# Mutating an antibody Fv against an anti-sigma factor antagonist

The target is the anti-sigma factor antagonist from Pseudobutyrivibrio.

Target sequence (residues cited without a prefix): MTINEKIESDKIVLEVEGKIDSMTTPQLQDAILLSLQKMKNLEVDFAGVSYISSAGLRALLMGVKTAQSKQGSMVLLNVAEPVQEIFKMTGFSDIFVIK

Starting Fv (heavy chain H: and light chain L:, each numbered sequentially): VH: QVQLVQSGPEVKKPGTSMKISCKASGFSLDFLFIQWVRQARGQRLEWIGWINFKAGKTNYAQKFQERVTITRDMSTSTAYMELSSLRSEDTAVYYCAAGDLEDPESDYWGQGTLVTVSS VL: DIQMTQSPSSLSASVGDRVTITCRASQSIYKDLNWYQQKPGRAPKLLIYAASNLRSGVPSRFSGSGSGTDFTLTISSLQPEDFATYYCQQYAGFLYTFGQGTKLEIK

The predicted pose of the binder on its target:
Amino acid sequence: MTINEKIESDKIVLEVEGKIDSMTTPQLQDAILLSLQKMKNLEVDFAGVSYISSAGLRALLMGVKTAQSKQGSMVLLNVAEPVQEIFKMTGFSDIFVIK
Amino acid sequence: QVQLVQSGPEVKKPGTSMKISCKASGFSLDFLFIQWVRQARGQRLEWIGWINFKAGKTNYAQKFQERVTITRDMSTSTAYMELSSLRSEDTAVYYCAAGDLEDPESDYWGQGTLVTVSS
Amino acid sequence: DIQMTQSPSSLSASVGDRVTITCRASQSIYKDLNWYQQKPGRAPKLLIYAASNLRSGVPSRFSGSGSGTDFTLTISSLQPEDFATYYCQQYAGFLYTFGQGTKLEIK
Repeated sequence: MTINEKIESDKIVLEVEGKIDSMTTPQLQDAILLSLQKMKNLEVDFAGVSYISSAGLRALLMGVKTAQSKQGSMVLLNVAEPVQEIFKMTGFSDIFVIK
Repeated sequence: QVQLVQSGPEVKKPGTSMKISCKASGFSLDFLFIQWVRQARGQRLEWIGWINFKAGKTNYAQKFQERVTITRDMSTSTAYMELSSLRSEDTAVYYCAAGDLEDPESDYWGQGTLVTVSS
Repeated sequence: DIQMTQSPSSLSASVGDRVTITCRASQSIYKDLNWYQQKPGRAPKLLIYAASNLRSGVPSRFSGSGSGTDFTLTISSLQPEDFATYYCQQYAGFLYTFGQGTKLEIK
């Protein structure tokens, strides 16, 4: 799994490529938390993401909570249908802001 | 101090239904998952299903899909598991277990409910 | 559903022995595996999460390893309180599955 960081004027964009599973989730969680230490607004680009496990969902939920505690936002971009179905089947569609 | 308290033992006849409650005290409900697991005497643990407590969304093991319904009541912080068309092989101890998705070490179990199915 | 197969199904050992229990998944579950300890008449207790992370308060003689399909629980020096049944549980597919259990008995 690879993560590319782009810093913009009022947000950070993390471009994620690969599978988000329990082997790769620590990398994603660290990137989210470090980005939110720098800025309160975060976008996570899922264009290269084909799968997310329960560990990956936990990292995203922690990211949402962390952004909200800073009165910022975390937005998921370009989420493919298989990953959106995982959000639906687990009951988390309404928690994530997807654009 | 978190706690899961289940309803008491039941004796049921074949062909009927049973419904067990699991009251979740002291939990934040936002990311709470309740799973249901059963164990017949001397047998393995058998996963039945789980519910996302806040959303009400459920997922069931294929074996139970046609007979199980898991629900919750937000106002009483209580989850329910109903199993229909009971058979003698459904005799088991039924557990509820809670985890918080934010805490991977989160692991809390109810005391278990013995359900006996006999004619 | 993902099938989980534990080996051995039972094991006799002495206090102080090193014990190894294995769990195999029918398909990759990455590291989405819990290990539980269960004593008779009691609910299971979580020992290890995400295949290798020791839960706070669990003795350091317990360890877990593996990823993909093959996983191992190790007890480095068996203590009297460790005689129990051990279960693996996968959670990769959001439809959870337990292994059949490994009963660890005193020799």

Nothing here has been assayed: all structures and effects on binding are a model's predictions.

## 1. H:p.Asn52Glu/L:p.Tyr30Arg

H:p.Asn52Glu/L:p.Tyr30Arg is much less likely to bind than the starting Fv, by the model. In the start, H:Asn52 in CDR-H2 hydrogen-bonds to the Thr90 backbone, and L:Tyr30 in CDR-L1 lies against Asp21, Met23 and Tyr51. The variant cannot be placed reliably on the target, and neither new charge can be singled out. The start remains the working design.

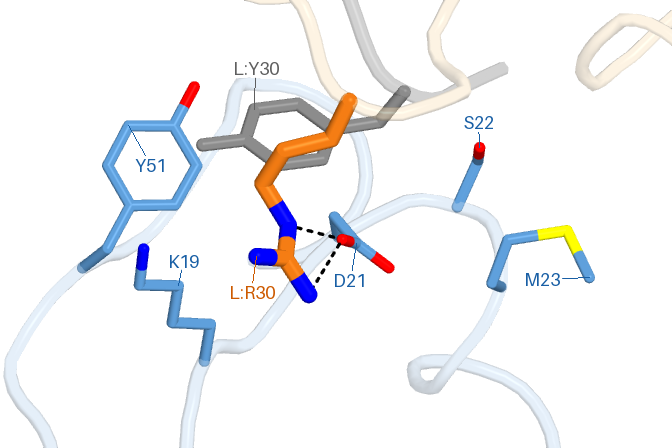
L:p.Tyr30Arg near Asp21, Met23 and Tyr51, with the old side chain gray, the new one orange and target residues blue. These views use one predicted model apiece and draw its polar contacts as dashes; the text goes by what most predictions agree on, which may be fewer bonds.

## 2. H:p.Ala55Trp/H:p.Leu101Arg

The model finds H:p.Ala55Trp/H:p.Leu101Arg far less likely to bind and gives it no dependable orientation. H:Ala55 in CDR-H2 sits against Gly91, while H:Leu101 in CDR-H3 meets Leu61 and Phe92. Tryptophan may crowd the first site, or arginine may bring an unwelcome charge to the hydrophobic second.

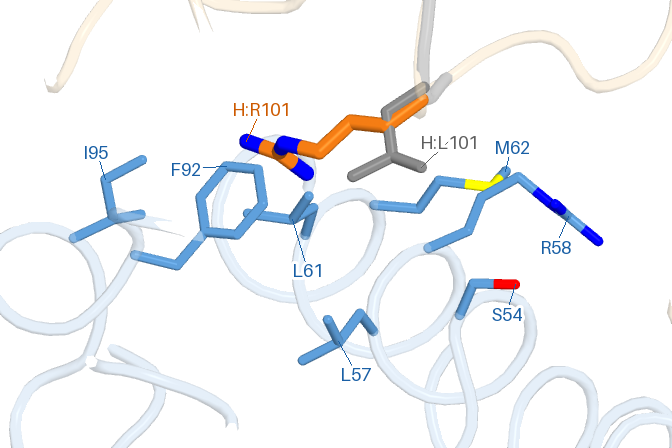
H:p.Leu101Arg overlaid on the earlier pose, near Arg58, Leu61 and Phe92.

## 3. L:p.Ala92Glu

With L:p.Ala92Glu in CDR-L3, binding is predicted to be less likely. Alanine only grazes Tyr51, whereas glutamate hydrogen-bonds to it, and the L:Tyr91 backbone gains a bond to Ser54. However, L:Tyr30 loses its packing against Tyr51, which suggests that the two binder side chains compete for it.

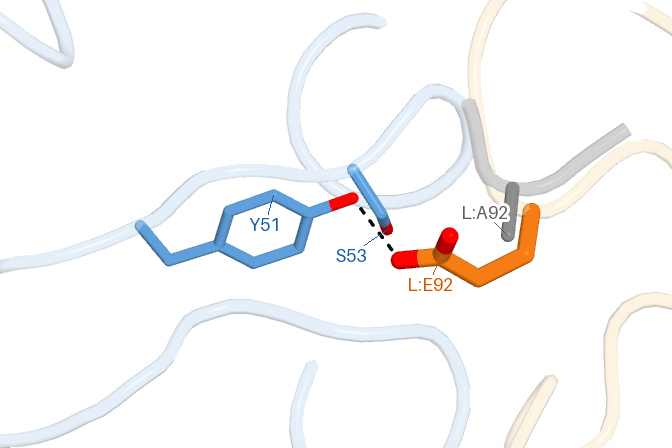
L:p.Ala92Glu beside Tyr51 and Ser53.

## 4. L:p.Tyr30Gly/L:p.Ala92Glu

L:p.Tyr30Gly/L:p.Ala92Glu is more likely to bind, by the model, and becomes the working design. L:Gly30 merely brushes Ser22 and Met23, and L:Glu92 now rests against Tyr51. Heavy-chain contacts shift too: H:Phe31 reaches Ile95, while H:Phe33 leaves Phe92. Since the glutamate alone is unfavorable, removing the tyrosine ring plausibly makes room for it.

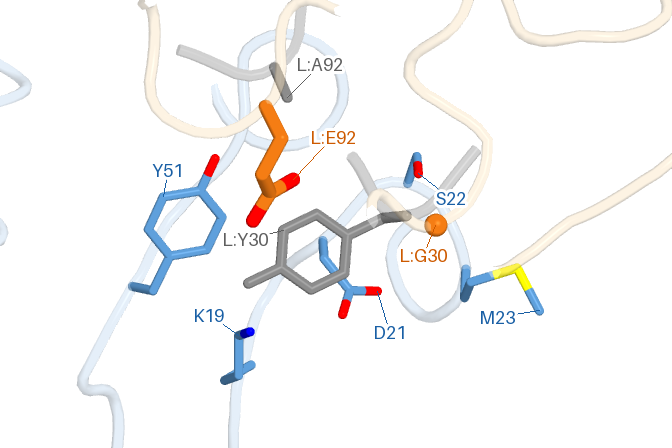
L:p.Tyr30Gly/L:p.Ala92Glu with Ser22, Met23 and Tyr51.

## 5. H:p.Phe31Leu/L:p.Ile29Leu

H:p.Phe31Leu/L:p.Ile29Leu is modelled as less likely to bind than the new working design. H:Phe31 in CDR-H1 spans Leu61, Phe92 and Ile95, but leucine keeps only Phe92. Position L:29 skims Ser22 either way. Thinner coverage of the hydrophobic patch seems the likelier cause, though the mutations are not separated.

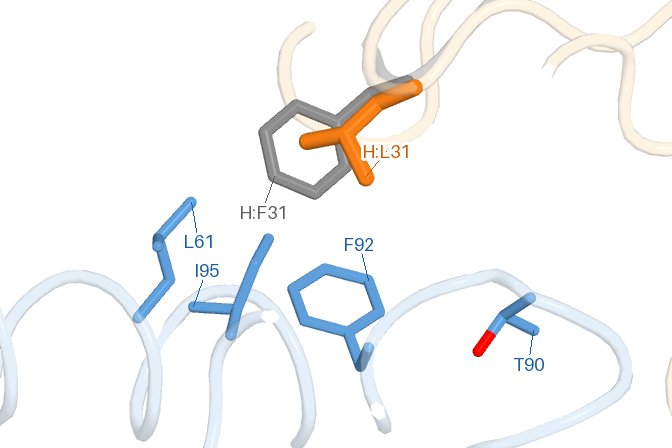
H:p.Phe31Leu facing Leu61, Phe92 and Ile95.

## 6. H:p.Phe31Tyr

On its own, H:p.Phe31Tyr makes binding less likely in the prediction. Tyrosine keeps the ring's contacts with Leu61, Phe92 and Ile95, while H:Leu101 comes away from Thr90. So small a change in contacts does not clearly explain the result.

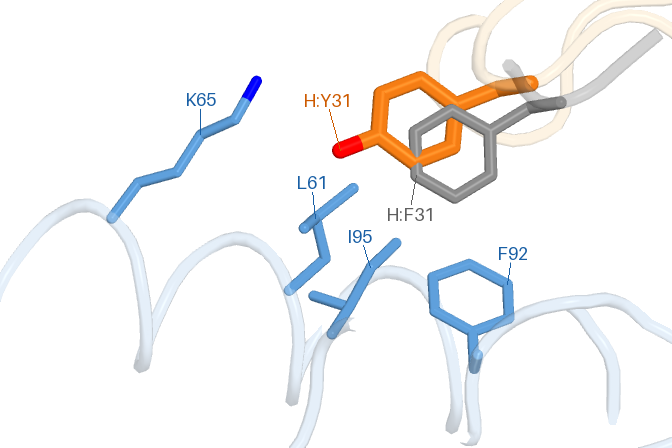
H:p.Phe31Tyr among Leu61, Lys65, Phe92 and Ile95.

## 7. H:p.Asn52Asp/L:p.Asp32Ser

By the model, H:p.Asn52Asp/L:p.Asp32Ser is far less likely to bind, and no trustworthy complex emerges. Both original residues make hydrogen bonds, H:Asn52 to the Thr90 backbone and L:Asp32 in CDR-L1 to Ser22. Aspartate lacks asparagine's amide donor, and serine may be too short to reach, so either could be responsible.

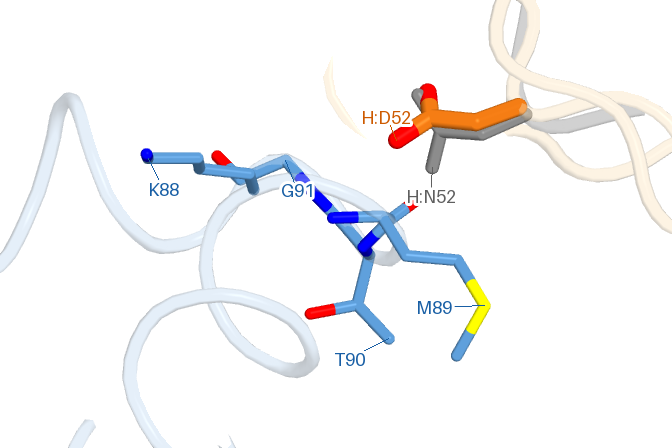
H:p.Asn52Asp overlaid on the earlier pose, near Met89, Thr90 and Gly91.

## 8. H:p.Asn59Asp

The single CDR-H2 mutation H:p.Asn59Asp leaves the Fv much less likely to bind, with its modelled position uncertain. H:Asn59 only brushes Met89 in the working design, though it bonds to that backbone in the start. A negative charge may be poorly tolerated near the backbone carbonyls here.

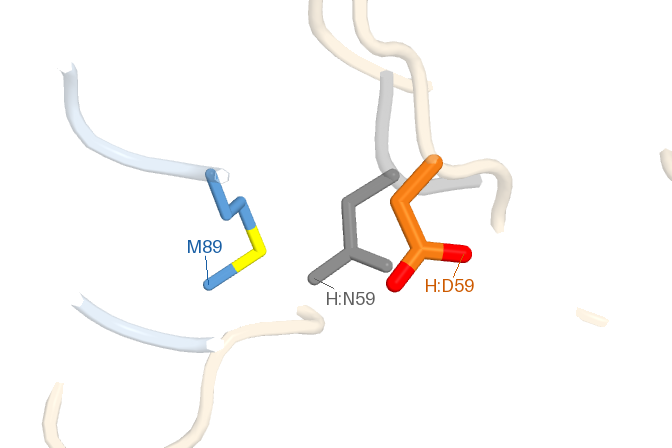
H:p.Asn59Asp overlaid on the earlier pose, beside Met89.

## 9. H:p.Trp50Ile/H:p.Asn52Thr

H:p.Trp50Ile/H:p.Asn52Thr is computed to be far less likely to bind. In CDR-H2, isoleucine hardly reaches Met89, which tryptophan covers, and H:Thr52 bonds to the backbone of Met89 instead of Thr90. H:Lys54 gains Gly91 and Phe92, but H:Phe31 loses Ile95 and L:Lys31 its bond to Ser22. The smaller pair may seat the whole Fv differently.

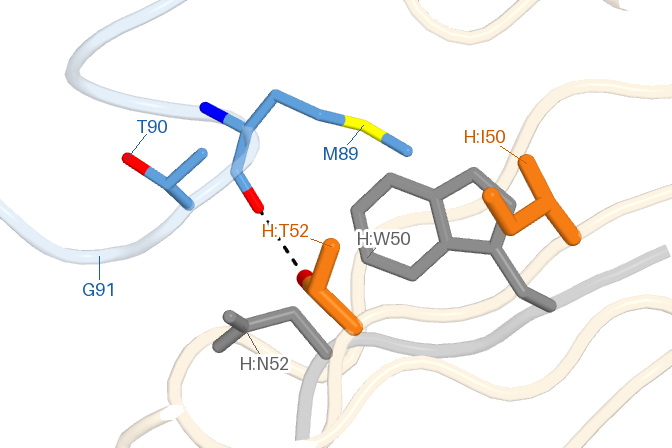
H:p.Trp50Ile/H:p.Asn52Thr with Met89, Thr90 and Gly91.

## 10. H:p.Leu101Phe/L:p.Asp32Asn

The model rates H:p.Leu101Phe/L:p.Asp32Asn less likely to bind. Phenylalanine keeps Phe92 and trades Thr90 for Ser54, Leu57, Arg58 and Leu61. Meanwhile, L:Asn32 lacks the hydrogen bond to Ser22, and H:Trp50 and H:Lys57 leave Met89. These losses may outweigh the broader packing, but each mutation's share is unknown.

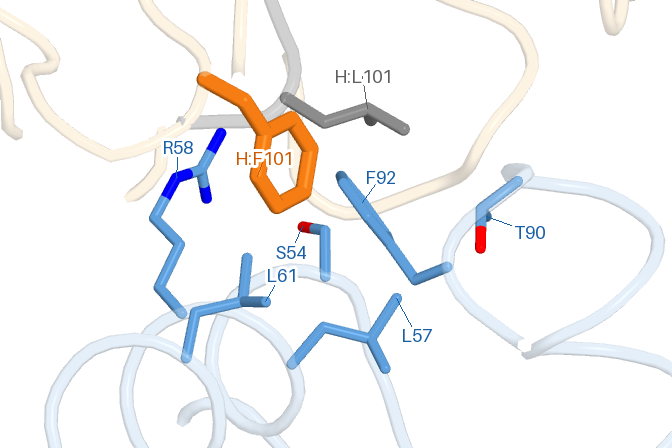
H:p.Leu101Phe among Ser54, Leu57, Arg58, Leu61 and Phe92.

## 11. H:p.Phe31Tyr/H:p.Ala55Lys

H:p.Phe31Tyr/H:p.Ala55Lys is predicted to be more likely to bind and takes over as the working design. H:Tyr31 keeps Leu61 and Phe92 and exchanges Ile95 for Lys65. H:Lys55 settles against Gly91, which alanine only skims, and H:Phe33 regains Phe92. Comparison with variant 6 shows that adding the lysine makes the difference, perhaps because its long, positive side chain suits the surface near Asp94.

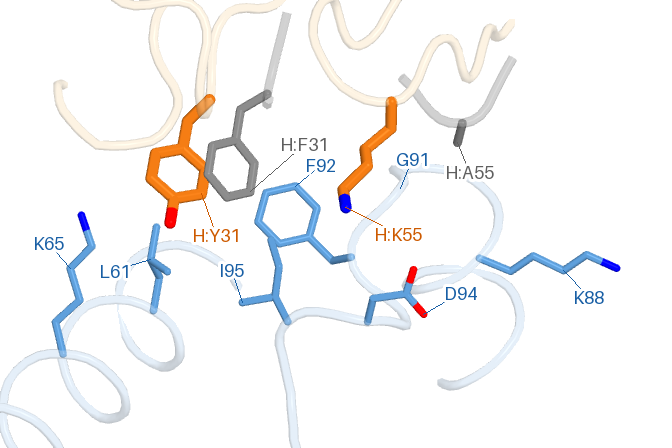
H:p.Phe31Tyr/H:p.Ala55Lys with Lys65, Gly91, Phe92 and Asp94.

## 12. H:p.Tyr31Phe/L:p.Glu92Leu

Against this working design, H:p.Tyr31Phe/L:p.Glu92Leu is much less likely to bind, by the model. L:Leu92 still touches Tyr51 but cannot form the salt bridge that glutamate makes here with Lys19. H:Phe31 drops the Lys65 contact, and H:Phe33 leaves Phe92. Either missing polar group could matter.

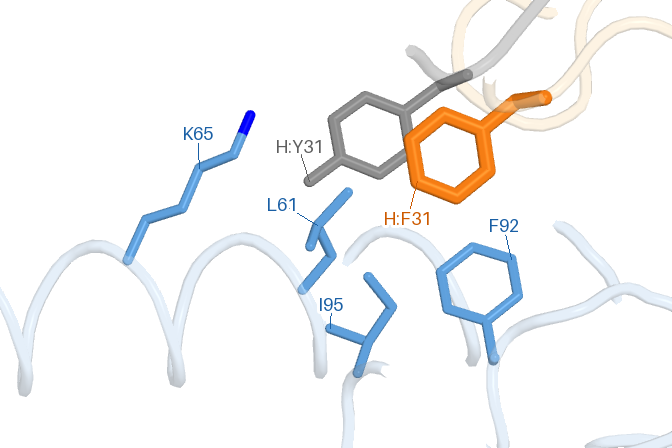
H:p.Tyr31Phe near Leu61, Lys65 and Phe92.

## 13. H:p.Asn59Asp/L:p.Ile29Thr

Predicted binding becomes far less likely with H:p.Asn59Asp/L:p.Ile29Thr. H:Asp59 still meets Met89 and L:Thr29 still grazes Ser22, but H:Tyr31, H:Phe33 and H:Lys57 lose Lys65, Phe92 and Gly91, respectively. Variant 8 makes the aspartate the main suspect.

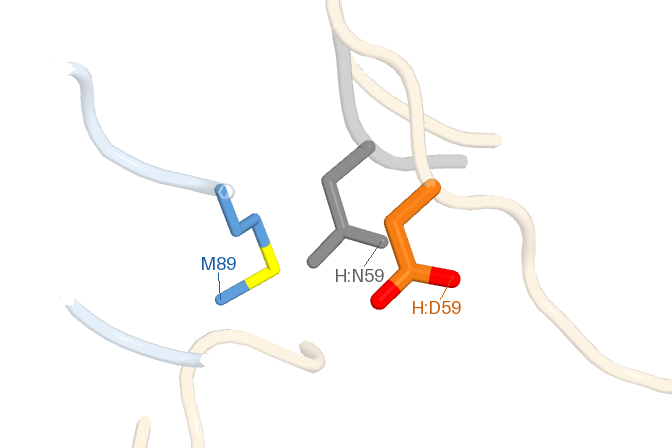
H:p.Asn59Asp next to Met89.

## 14. H:p.Glu102Val

H:p.Glu102Val in CDR-H3 is much less likely to bind, according to the model. Valine keeps Leu61 and adds Met62, but gives up the salt bridge to Lys65, which H:Tyr31 also leaves. Extra hydrophobic contact and new light-chain bonds to Ser54 apparently cannot replace that charge pair.

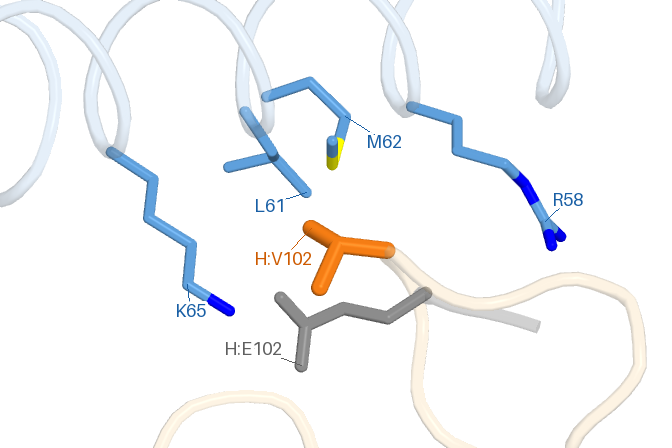
H:p.Glu102Val near Leu61, Met62 and Lys65.

## 15. H:p.Tyr31Ser/H:p.Phe33Ser

The model judges H:p.Tyr31Ser/H:p.Phe33Ser far less likely to bind and finds no convincing placement for it. Both CDR-H1 rings lie against Phe92 in the working design, with H:Tyr31 also covering Leu61 and Lys65. Two small, polar serines probably leave this patch exposed.

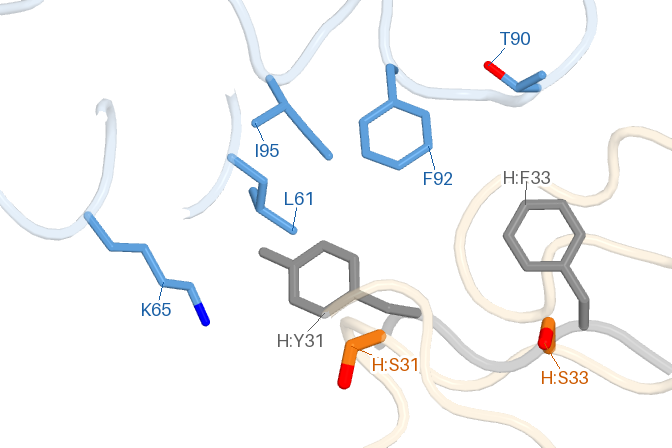
H:p.Tyr31Ser/H:p.Phe33Ser with Leu61, Lys65 and Phe92.

## 16. H:p.Tyr31Asp

With H:p.Tyr31Asp, the Fv is computed to be much less likely to bind. Aspartate forms a salt bridge with Lys65 but abandons Leu61 and Phe92. Hydrophobic coverage seems to matter more here than another partner for a lysine already paired with H:Glu102.

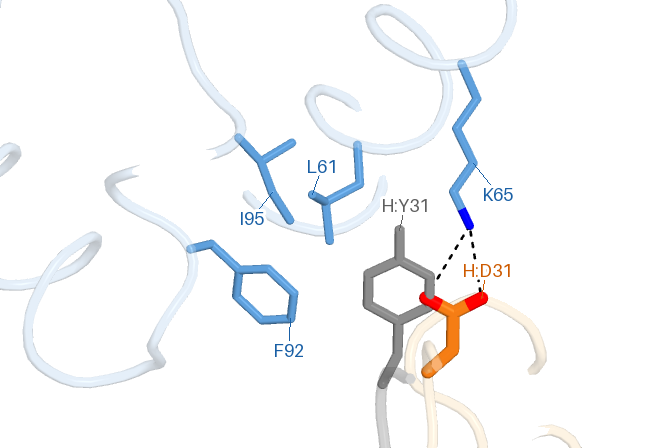
H:p.Tyr31Asp facing Leu61, Lys65 and Phe92.

## 17. H:p.Leu101Phe

H:p.Leu101Phe is more likely to bind, by the model, and joins the working design. The ring keeps leucine's contacts with Ser54, Leu57 and Phe92 and adds packing against Arg58, to which its backbone remains hydrogen-bonded. A broad aromatic face probably fills this site better. The setback in variant 10 may therefore reflect L:p.Asp32Asn or the different residues at H:31 and H:55.

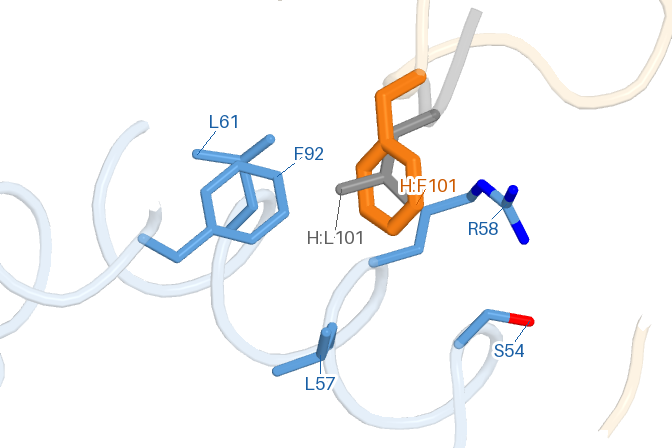
H:p.Leu101Phe with Ser54, Leu57, Arg58 and Phe92.

## 18. H:p.Phe33Val

H:p.Phe33Val is modelled as less likely to bind and is not kept. Valine still touches Phe92, and CDR-H2 gains contacts with Gly91 and Asp94, but H:Phe101 loses Ser54 and H:Pro104 loses Arg58. The smaller side chain may let the Fv shift at the expense of CDR-H3.

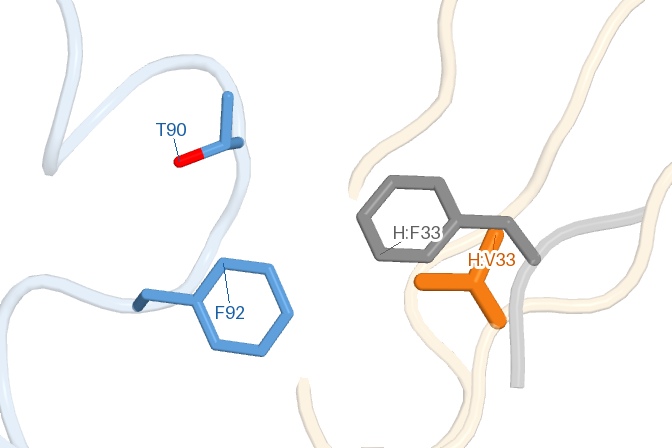
H:p.Phe33Val beside Thr90 and Phe92.

## What this target wants from a binder

The best design is variant 17, which carries H:p.Phe31Tyr/H:p.Ala55Lys/H:p.Leu101Phe/L:p.Tyr30Gly/L:p.Ala92Glu. By the model, it is far more likely to bind than the start, and its interface is confidently predicted.

Final sequence: VH: QVQLVQSGPEVKKPGTSMKISCKASGFSLDYLFIQWVRQARGQRLEWIGWINFKKGKTNYAQKFQERVTITRDMSTSTAYMELSSLRSEDTAVYYCAAGDFEDPESDYWGQGTLVTVSS VL: DIQMTQSPSSLSASVGDRVTITCRASQSIGKDLNWYQQKPGRAPKLLIYAASNLRSGVPSRFSGSGSGTDFTLTISSLQPEDFATYYCQQYEGFLYTFGQGTKLEIK

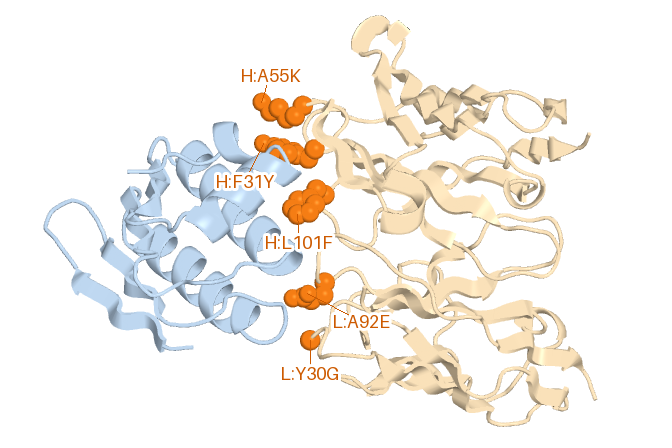
The whole final complex, with the target pale blue, the binder pale orange and side chains that differ from the start as orange spheres.

The predictions favor aromatic side chains over the target's helical surface. In the final complex, H:Tyr31 covers Leu61, Lys65 and Ile95, H:Phe33 meets Phe92, and H:Phe101 lies among Ser54, Leu57, Arg58 and Phe92. H:Trp50 rests on Thr90, and L:Phe94, never mutated, makes broad contact that includes Leu57, Ile86 and Met89.

Around this core, they favor matched polar groups. H:Glu102 pairs with Lys65, H:Lys55 pairs with Asp94, and H:Asn52 hydrogen-bonds to the Thr90 backbone. L:Glu92 bonds to Tyr51 and is favored together with glycine at L:30.

They argue against acids at H:31 or H:59, smaller residues in place of the CDR-H1 rings, and trading the H:Glu102 salt bridge for hydrophobic contact. Every variant altering H:Asn52 or L:Asp32 also fares worse, though always alongside a second mutation. Context matters as well: L:Glu92 and H:Tyr31 are each disfavored when introduced alone, yet both belong to the best predicted design.